# Minibinder against a polyketide cyclase: a review of the substitutions

The target is a polyketide cyclase from Planctomycetota; the sequence may be one domain of it.

Target sequence: MSKGPGVSMRGYSVRRMKRIVDRTFTARCSVQAAWNHLAAIENWPSWAKHIRSIERSPAGALARETKGLIRLSNGFKSTFAMTEFNPPRNWKWVGPFLGARIHYDHLFEAVSADETRIRFTLDAEGWTVPMVGWLFGAIYRRNLNRAIPLLVAELDRLVRT

Starting binder, 63 residues: DDAEIDRVFDEVGREQNGDLNNPAVIEALQERVKRLLRRLIAEAERRGDDEARDRYRRYLDAA

Backbone model:
Amino acid sequence: MSKGPGVSMRGYSVRRMKRIVDRTFTARCSVQAAWNHLAAIENWPSWAKHIRSIERSPAGALARETKGLIRLSNGFKSTFAMTEFNPPRNWKWVGPFLGARIHYDHLFEAVSADETRIRFTLDAEGWTVPMVGWLFGAIYRRNLNRAIPLLVAELDRLVRT
Amino acid sequence: DDAEIDRVFDEVGREQNGDLNNPAVIEALQERVKRLLRRLIAEAERRGDDEARDRYRRYLDAA
Repeated sequence: MSKGPGVSMRGYSVRRMKRIVDRTFTARCSVQAAWNHLAAIENWPSWAKHIRSIERSPAGALARETKGLIRLSNGFKSTFAMTEFNPPRNWKWVGPFLGARIHYDHLFEAVSADETRIRFTLDAEGWTVPMVGWLFGAIYRRNLNRAIPLLVAELDRLVRT
Repeated sequence: DDAEIDRVFDEVGREQNGDLNNPAVIEALQERVKRLLRRLIAEAERRGDDEARDRYRRYLDAA
């Protein structure tokens, strides 16, 4: 975790990352089932109603080389590029938002064979626009409040098949 | 107010073609957020909430 201000090196600027979103929840499915469901990112609009569509390149399974474009329901769009890819534990990608770089992490941890803990984190780089972090955090927390119950319902249904 | 935040974000998205890498989109949203912050400061002052007022002022100064 990045520390607050006051940890800067003499003679150059040190970018700090600020955690703006950190949400943890559980679903009644295996880690692999949760991973597979979330990794099908083109299907995210079924539970993430703030997202209209996601495009990725290259075609095929999510991978370390994946890049893409997210179109939001309100008309905004933004690109992303994979920065960590450690199936089935996490993947992280980074994308621009309002002059900042936002690092999105999607973490999966087995609680048991049939229960998975999922954690979504967002870290903003370029905290010199703190109102954007405040605004972005508020919007994303509200979007996740709607999205997470729908996602859990989808994941819980996977157990019955 | 969270609803006001969503409205500002949605309005700029519709007006500016929604490309978050576009400097005009960034500037338009920054201006709308500054206007919202000034309103929130005035509301905090009216209710005597000095902590909220000071927090919003810091955000405005950083914008």

Nothing here has been tested at the bench: the structures are computed, and so is every judgement about binding.

## I5L and V33A

This mutant trims or reshapes two greasy side chains. Ile5 on helix 1 becomes Leu, and Val33 on helix 2 becomes Ala. Neither old residue has a contact that can be trusted, because the model does not settle on a placement for the starting design.

The modelled interface is essentially unchanged, so the starting design remains the current lead. Leu5 and Ala33 have no dependable placement either, and the contacts offer no explanation.

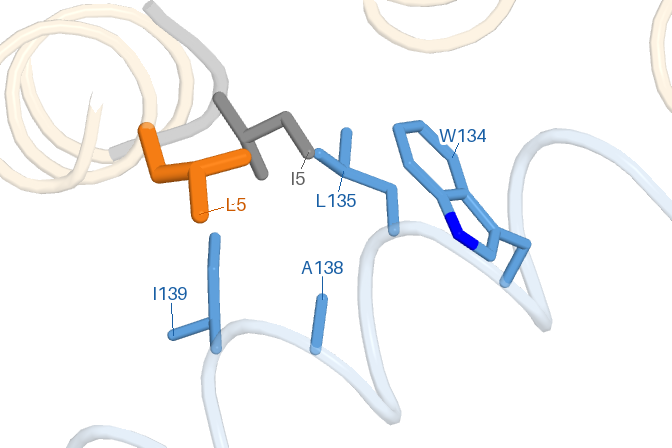
I5L, with the old side chain in gray, the new one in orange and the target's Trp134, Leu135, Ala138 and Ile139 in blue. Each close-up shows one of several predicted models, with close polar atoms joined by dashes; a bond that most other predictions lack is treated as absent in the text.

## A3W and L20V

Ala3, near the start of helix 1, becomes the much larger Trp, while Leu20, in the loop between helices 1 and 2, is shortened to Val. The old residues again have no settled position on the target.

The prediction barely moves, and the starting design stays in the lead. Trp3 finds no lasting partner. Val20 does lie against the target's Phe76, Ser78 and Phe97, but why that brings no overall gain is not evident from the contacts.

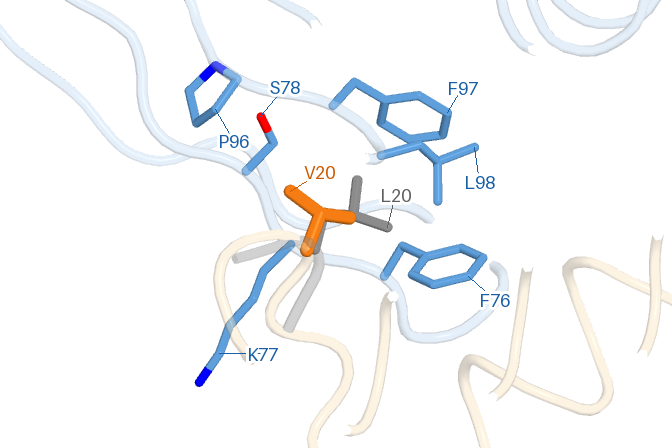
L20V beside the target's Phe76, Lys77, Ser78, Pro96, Phe97 and Leu98.

## Q30R

A single substitution on helix 2 replaces neutral Gln30 with positively charged Arg. Gln30 has no reliable contact beforehand.

The modelled interface improves greatly, and Q30R is carried forward as the current lead. The binder now has a placement in which its contacts can be read, yet Arg30 itself holds no steady target contact. The size of the gain is therefore unexplained by anything visible at this position.

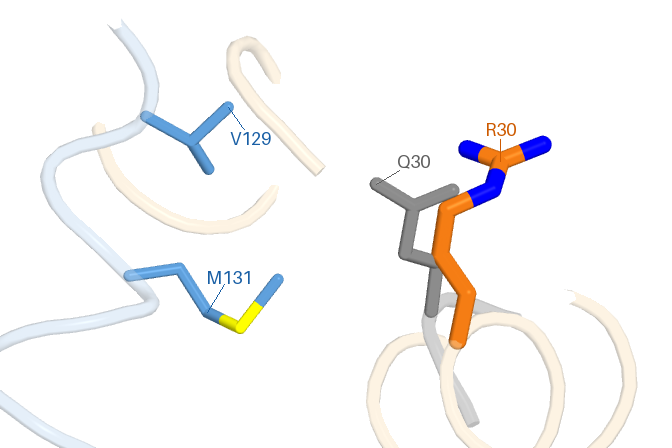
Q30R, with the target's Val129 and Met131 drawn nearby.

## V33F and L37M

Both substitutions sit on helix 2. In the current lead, Val33 touches the target's Met131 and Leu135, and Leu37 rests on its Trp134.

The modelled interface deteriorates, so the lead does not change. Phe33 keeps Leu135 but loses Met131, while Met37 stays on Trp134. Nearby, the binder's Leu29 trades Phe97 for Phe76, and Met131 is now met by Ala63 instead of Tyr59. The bulk of Phe33 may be hard to accommodate, though the two substitutions cannot be separated.

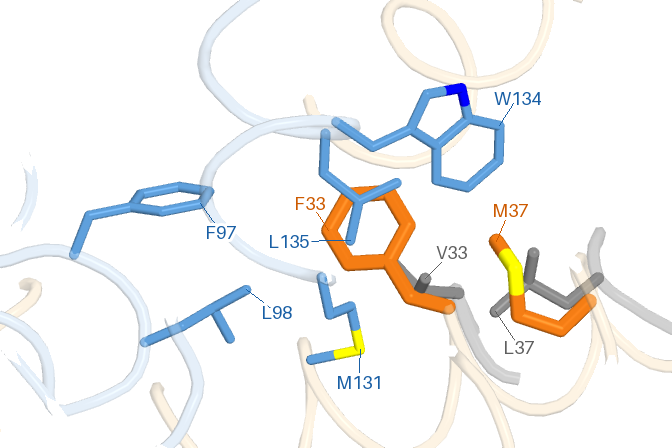
V33F and L37M, shown with the target's Phe97, Leu98, Met131, Trp134 and Leu135.

## L20F

Leu20 is enlarged to Phe, this time alone. In the current lead, Leu20 sits on the target's Phe76, and its backbone hydrogen-bonds with the backbone of Lys77.

Predicted binding falls steeply, and the lead stands. Locally Phe20 looks richer: it keeps both of those contacts and adds Ser78, Pro96 and Phe97. Elsewhere, however, Asp2 loses the target's Ala138, and Ile5 loses Leu135 and Ala138. A likely reading is that the larger ring gains its contacts at the expense of helix 1.

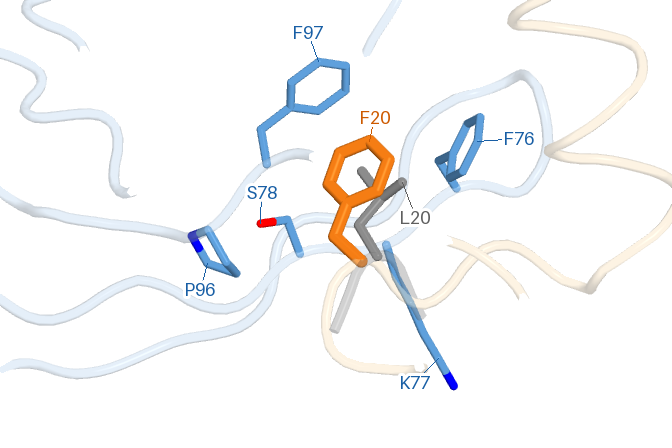
L20F among the target's Phe76, Lys77, Ser78, Pro96 and Phe97.

## A3M and F9W

Two helix 1 residues are enlarged. Ala3 only grazes the target's Arg142, whereas Phe9 is buried among Leu72, Phe76, Phe97 and Ile139.

The modelled interface deteriorates sharply, and this mutant is set aside. Met3 still only grazes Arg142. Trp9 keeps Phe76, Phe97 and Ile139 and gains a hydrogen bond from its own backbone to Asn74, but loses Leu72. Asp2 also leaves Ala138, Ile5 leaves Leu135, and Asn21 loses its hydrogen bond to Thr79. Trp may be too large for the space Phe9 fills, although A3M could contribute.

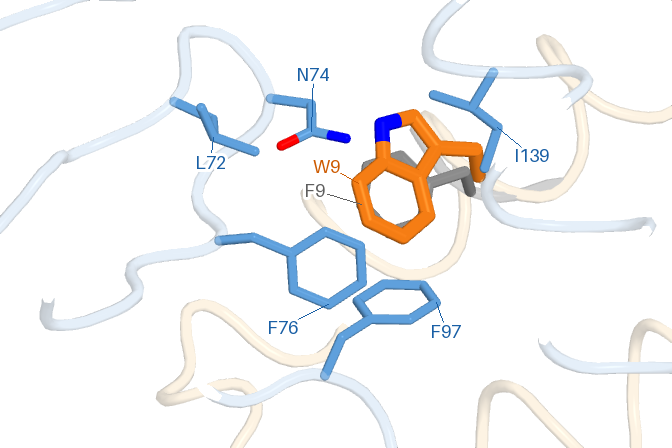
F9W with the target's Leu72, Asn74, Phe76, Phe97 and Ile139.

## D2F and Y59M

Asp2, at the start of helix 1, lies against the target's Ala138 and Arg142. Tyr59, on helix 3, covers Pro130, Met131 and Trp134. They become Phe and Met.

This mutant is predicted to be far worse, leaving the lead as it was. The model no longer places either new residue with any certainty. D2F removes a negative charge close to a positive Arg, which may matter, but the pair does not show which substitution does the harm.

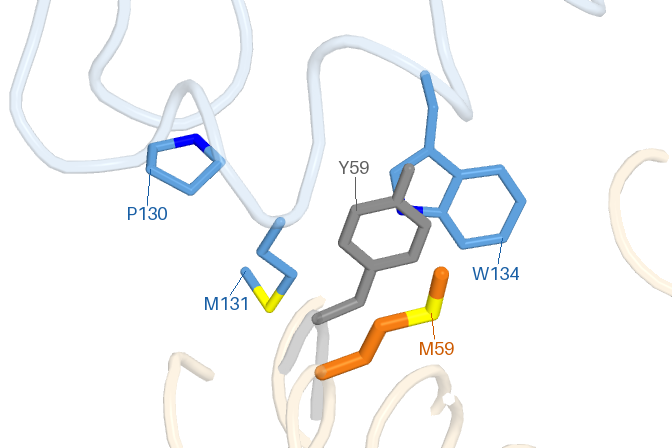
Y59M beside the target's Pro130, Met131 and Trp134.

## N21T

Asn21, in the loop after helix 1, hydrogen-bonds to the target's Thr79 and rests on Pro96. Here it alone is changed, to Thr.

The modelled interface deteriorates severely, and the lead is retained. Thr21 has no trustworthy placement. Thr is shorter and lacks the amide group of Asn, so it may be a poor stand-in, though the loss of two local contacts hardly seems enough to explain so large a drop.

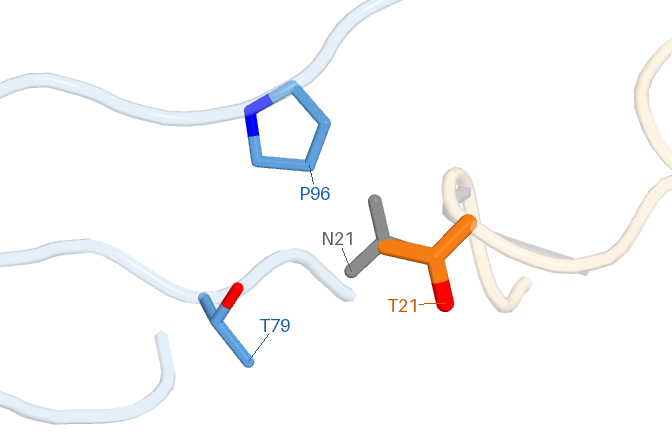
N21T, with the target's Thr79 and Pro96.

## F9S and Y56M

Phe9, with its four greasy neighbors Leu72, Phe76, Phe97 and Ile139 on the target, becomes Ser. Tyr56 on helix 3, which rests on the target's Trp134, becomes Met.

The outcome is a large predicted loss, and the lead keeps its place. Neither Ser9 nor Met56 is placed reliably. Ser is small and polar, so it probably cannot fill the greasy space left by Phe9; the share owed to Y56M is unknown.

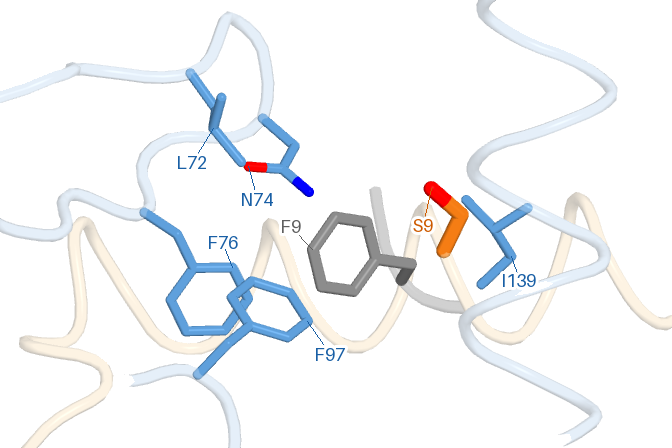
F9S, surrounded by the target's Leu72, Asn74, Phe76, Phe97 and Ile139.

## L29S

On helix 2, Leu29 touches the target's Phe97 and Leu98. This single substitution makes it Ser.

Predicted binding drops heavily, so the lead carries on unchanged. Ser29 retains Leu98 but gives up Phe97. The binder's Leu20 picks up Phe97, and Arg30 and Ala63 both reach Met131, yet Asp2 loses Ala138 and Ile5 loses Trp134 and Ala138. A small polar side chain probably offers too little greasy surface here.

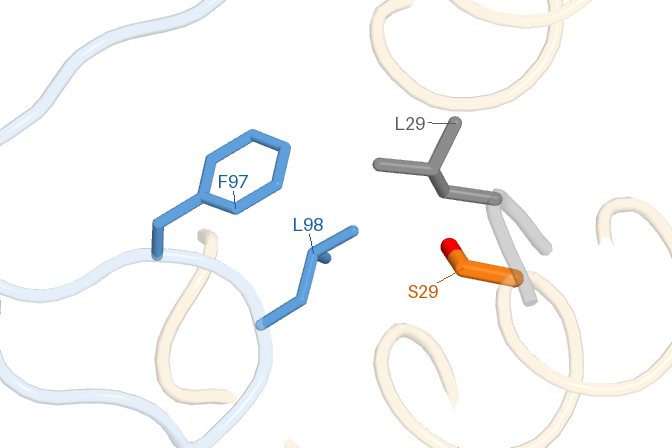
L29S against the target's Phe97 and Leu98.

## D2L and F9L

Helix 1 changes twice more. Asp2 starts out against the target's Ala138 and Arg142, and Phe9 against Leu72, Phe76, Phe97 and Ile139; both become Leu.

The modelled interface is much worse, and the lead survives. Leu2 keeps both of its neighbors, while Leu9 keeps only Phe76. Leu20 gains Phe97, but Ile5 loses Trp134 and Ala138, and Asp10 loses a hydrogen bond to Asn74. Leu is smaller than Phe and has no ring, which may leave the space around position 9 underfilled, although D2L may also weigh in.

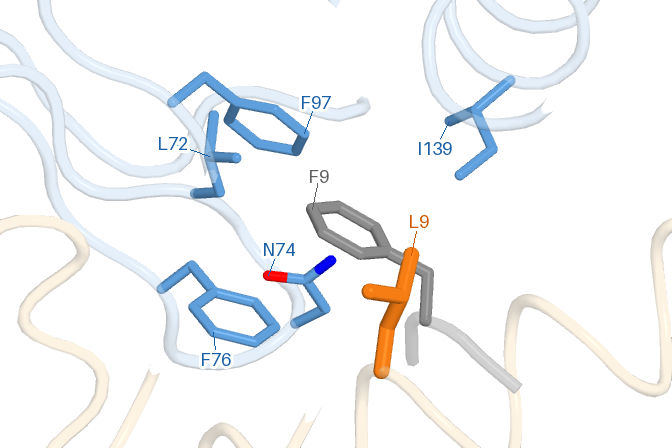
F9L with the target's Leu72, Asn74, Phe76, Phe97 and Ile139.

## D6P and N17G

Asp6, on helix 1, lies against the target's Arg142 and forms a salt bridge with it. Asn17, in the loop, only grazes Gly75. The substitutions are Pro and Gly.

The modelled interface improves, and this double mutant becomes the current lead. Pro6 still touches Arg142, and Gly17 skims Gly75 and Phe76. Asp10 now forms a salt bridge with Arg142, and the backbones of the binder's Gly18 and the target's Gly75 hydrogen-bond. Asp2 loses Ala138 and Arg142. The charge pairing taken up by Asp10 may offset the loss of Asp6, but credit cannot be divided between the two substitutions.

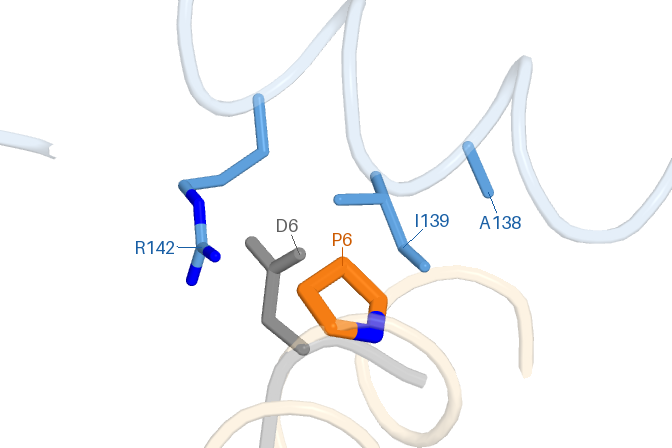
D6P beside the target's Ala138, Ile139 and Arg142.

## D19Y and Y59M

Asp19, in the loop, lies along the target's Lys77. Tyr59 again covers Pro130, Met131 and Trp134. They change to Tyr and Met.

The prediction is about level with the lead, which is kept. Tyr19 stays on Lys77, while Met59 holds only Trp134. Leu20 loses Ser78 but gains Phe97 and a backbone-to-backbone hydrogen bond with Leu98. The side chain of Asn21 swaps Thr79 for the backbone of Gly99, and Ile5 loses Ile139. The loop's gains may balance the thinner contact at position 59.

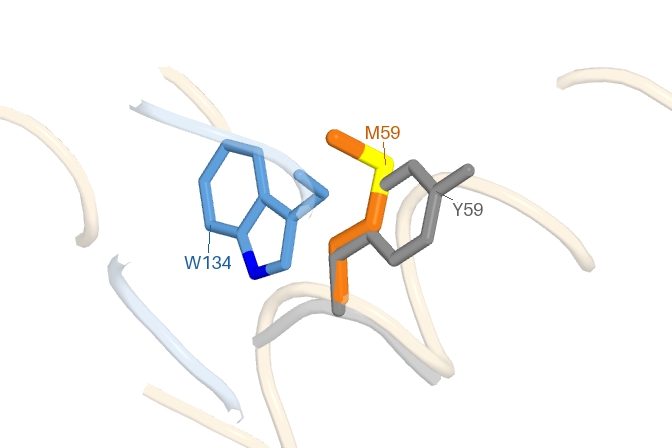
Y59M at the target's Trp134, with the old binder laid onto the new pose.

## R14Y and G17F

Arg14, on helix 1, hydrogen-bonds through its backbone with the backbone of the target's Asn74. Gly17, now part of the lead, skims Gly75 and Phe76. They become Tyr and Phe.

The modelled interface deteriorates drastically, and the lead is untouched. Neither aromatic residue has a dependable placement. Phe17 adds a large ring where Gly had no side chain, so crowding is a plausible cause, but R14Y cannot be ruled out.

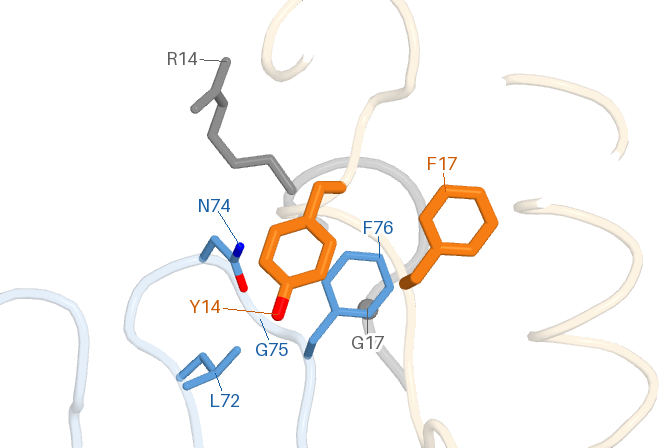
R14Y and G17F near the target's Leu72, Asn74, Gly75 and Phe76, with the mutant laid onto the earlier design's pose.

## L20F and L37F

L20F returns on the newer lead, joined by L37F. Leu20 now touches the target's Phe76 and Ser78 and pairs backbone to backbone with Lys77; Leu37 rests on Trp134.

The modelled interface worsens, and the lead holds. Phe20 keeps its contacts and adds Pro96 and Phe97, and Phe37 stays on Trp134. In exchange, Gly18 loses its backbone hydrogen bond with Gly75, Leu40 loses Trp134 and Tyr59 loses Pro130. Added bulk may again cost contacts elsewhere, though its source could be either ring.

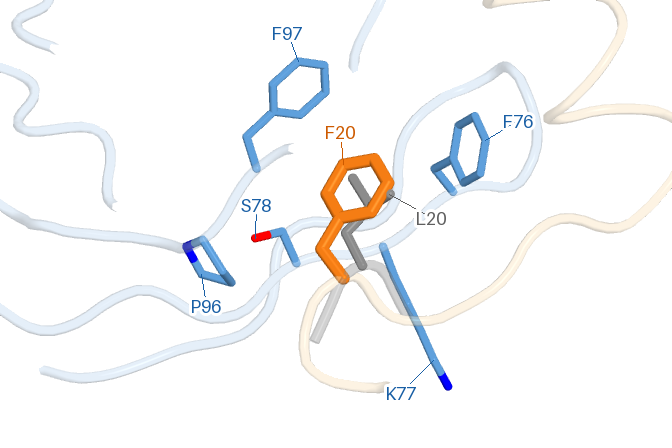
L20F on the newer lead, with the target's Phe76, Lys77, Ser78, Pro96 and Phe97.

## F9Q

Phe9 alone becomes Gln. It still sits among the target's Leu72, Phe76, Phe97 and Ile139.

Predicted binding falls a long way, so the lead is unchanged. Gln9 keeps Phe76 and Ile139 but loses Leu72 and Phe97, and distant Tyr59 lets go of Pro130 and Met131. A polar amide is likely a poor match for such greasy surroundings.

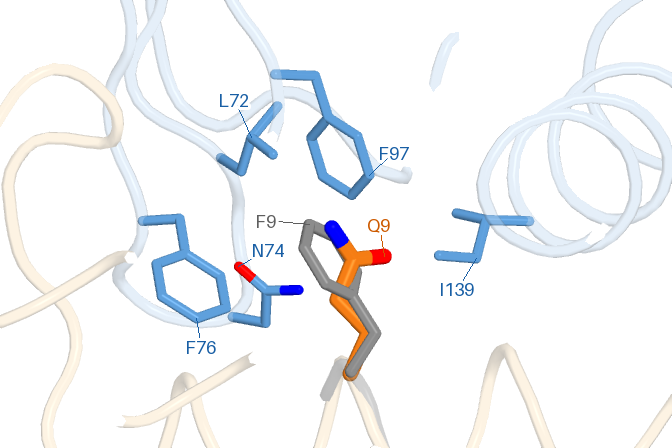
F9Q among the target's Leu72, Asn74, Phe76, Phe97 and Ile139.

## P6L

Pro6, which touches the target's Arg142, becomes Leu in a single substitution.

The modelled interface stays much the same, and Pro6 remains in the lead. Leu6 reaches Ala138 and Ile139 as well as Arg142. Asp2 regains Ala138 and forms a salt bridge with Arg141, and Phe9 gains Leu135 but loses Leu72. Ile5 loses Ala138 and Ile139. Leu6 may simply take over greasy surface that Ile5 had covered.

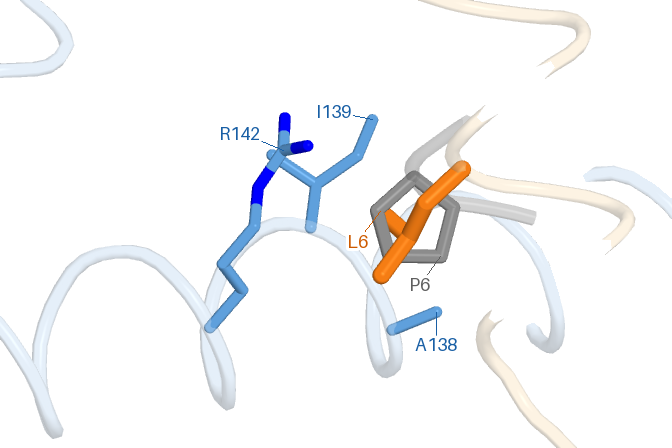
P6L with the target's Ala138, Ile139 and Arg142.

## L29M and L40K

Two leucines on helix 2 change. Leu29 touches the target's Phe97 and Leu98, and Leu40 rests on Trp134. They become Met and Lys.

The modelled interface improves, and this mutant becomes the current lead. Met29 keeps Leu98, and Lys40 stays on Trp134. Phe9 gains Leu98, and Leu20 gains Lys77 and Phe97, while Asn21 loses its hydrogen bond to Thr79. Met is still greasy, and the long chain of Lys can still cover an aromatic ring, which may be why both are tolerated; which one helps is unresolved.

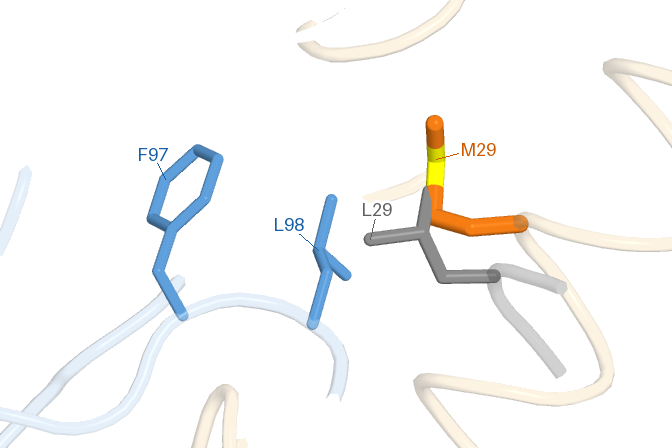
L29M against the target's Phe97 and Leu98.

## V25Y and L37M

Both substitutions are on helix 2. Val25 touches the target's Phe76, and Leu37 rests on Trp134.

The modelled interface deteriorates badly, and the lead remains in place. Tyr25 keeps Phe76, but Met37 has no steady partner. Ile26 gains Thr128 and Val33 gains Trp134, while Ile5 loses Ile139, Phe9 loses Leu98 and Lys40 loses Trp134. The larger Tyr may disturb the fit of the helix, but L37M shares the uncertainty.

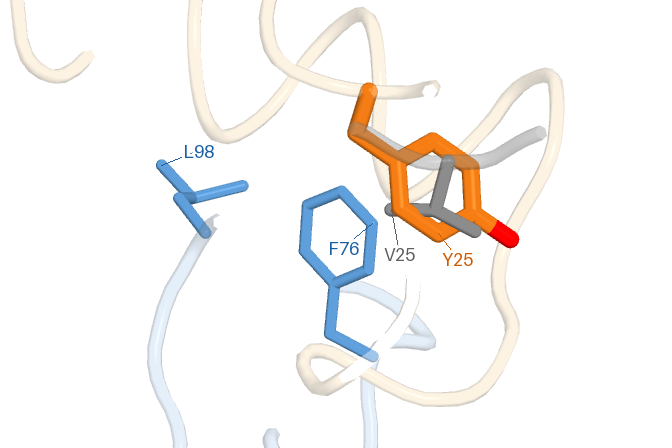
V25Y beside the target's Phe76 and Leu98.

## The design that comes out ahead

The best design carries Q30R, D6P, N17G, L29M and L40K, and its predicted interface is far better than that of the starting binder.

Final design: DDAEIPRVFDEVGREQGGDLNNPAVIEAMRERVKRLLRRKIAEAERRGDDEARDRYRRYLDAA

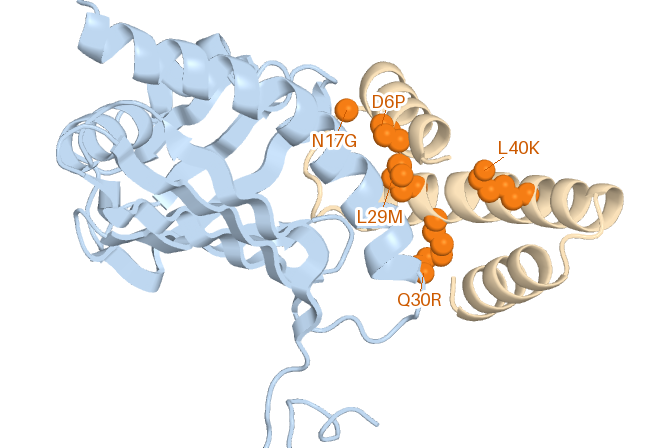
The whole final complex, with the target in pale blue, the binder in pale orange and the side chains that differ from the start as orange spheres.

## What this target wants from a binder

The predictions favor a greasy face on helix 1, centered on Phe9. It sits among the target's Leu72, Phe76, Phe97, Leu98 and Ile139, and Trp, Ser, Leu and Gln all accompany large losses there. Only Gln was tried alone, but the pattern favors keeping Phe. Ile5 adds contact with Trp134, Leu135, Ala138 and Ile139; its one substitution came before the pose had settled and teaches little.

The loop needs a close fit. Leu suits position 20, since Phe gains neighbors yet accompanies a loss both times. Asn is favored over Thr at position 21, even though its hydrogen-bonding partner is not fixed. Gly17 belongs to an improved pair, and a large ring there is best avoided.

On helix 2, position 29 wants a greasy side chain: Leu and Met serve, and Ser does not. Leu37 looks worth keeping, as Met and Phe appear only in losing pairs, but neither was tested alone. Large aromatics at positions 25 and 33 are doubtful for the same reason. Lys is acceptable at position 40, against Trp134. Arg30 is strongly favored, for reasons the contacts do not reveal.

Near the target's Arg142, a negative charge is useful, and Asp10 now supplies it. Position 6 is forgiving, with Pro and Leu about equal. Greasy replacements for Asp2 appear only in poor pairs, so caution is sensible. On helix 3, Tyr56 and Tyr59 cover Trp134, with Tyr59 also reaching Pro130 and Met131. Met at 59 was harmless in one pair and part of a large loss in another, so Tyr is the safer choice there, not a proven need.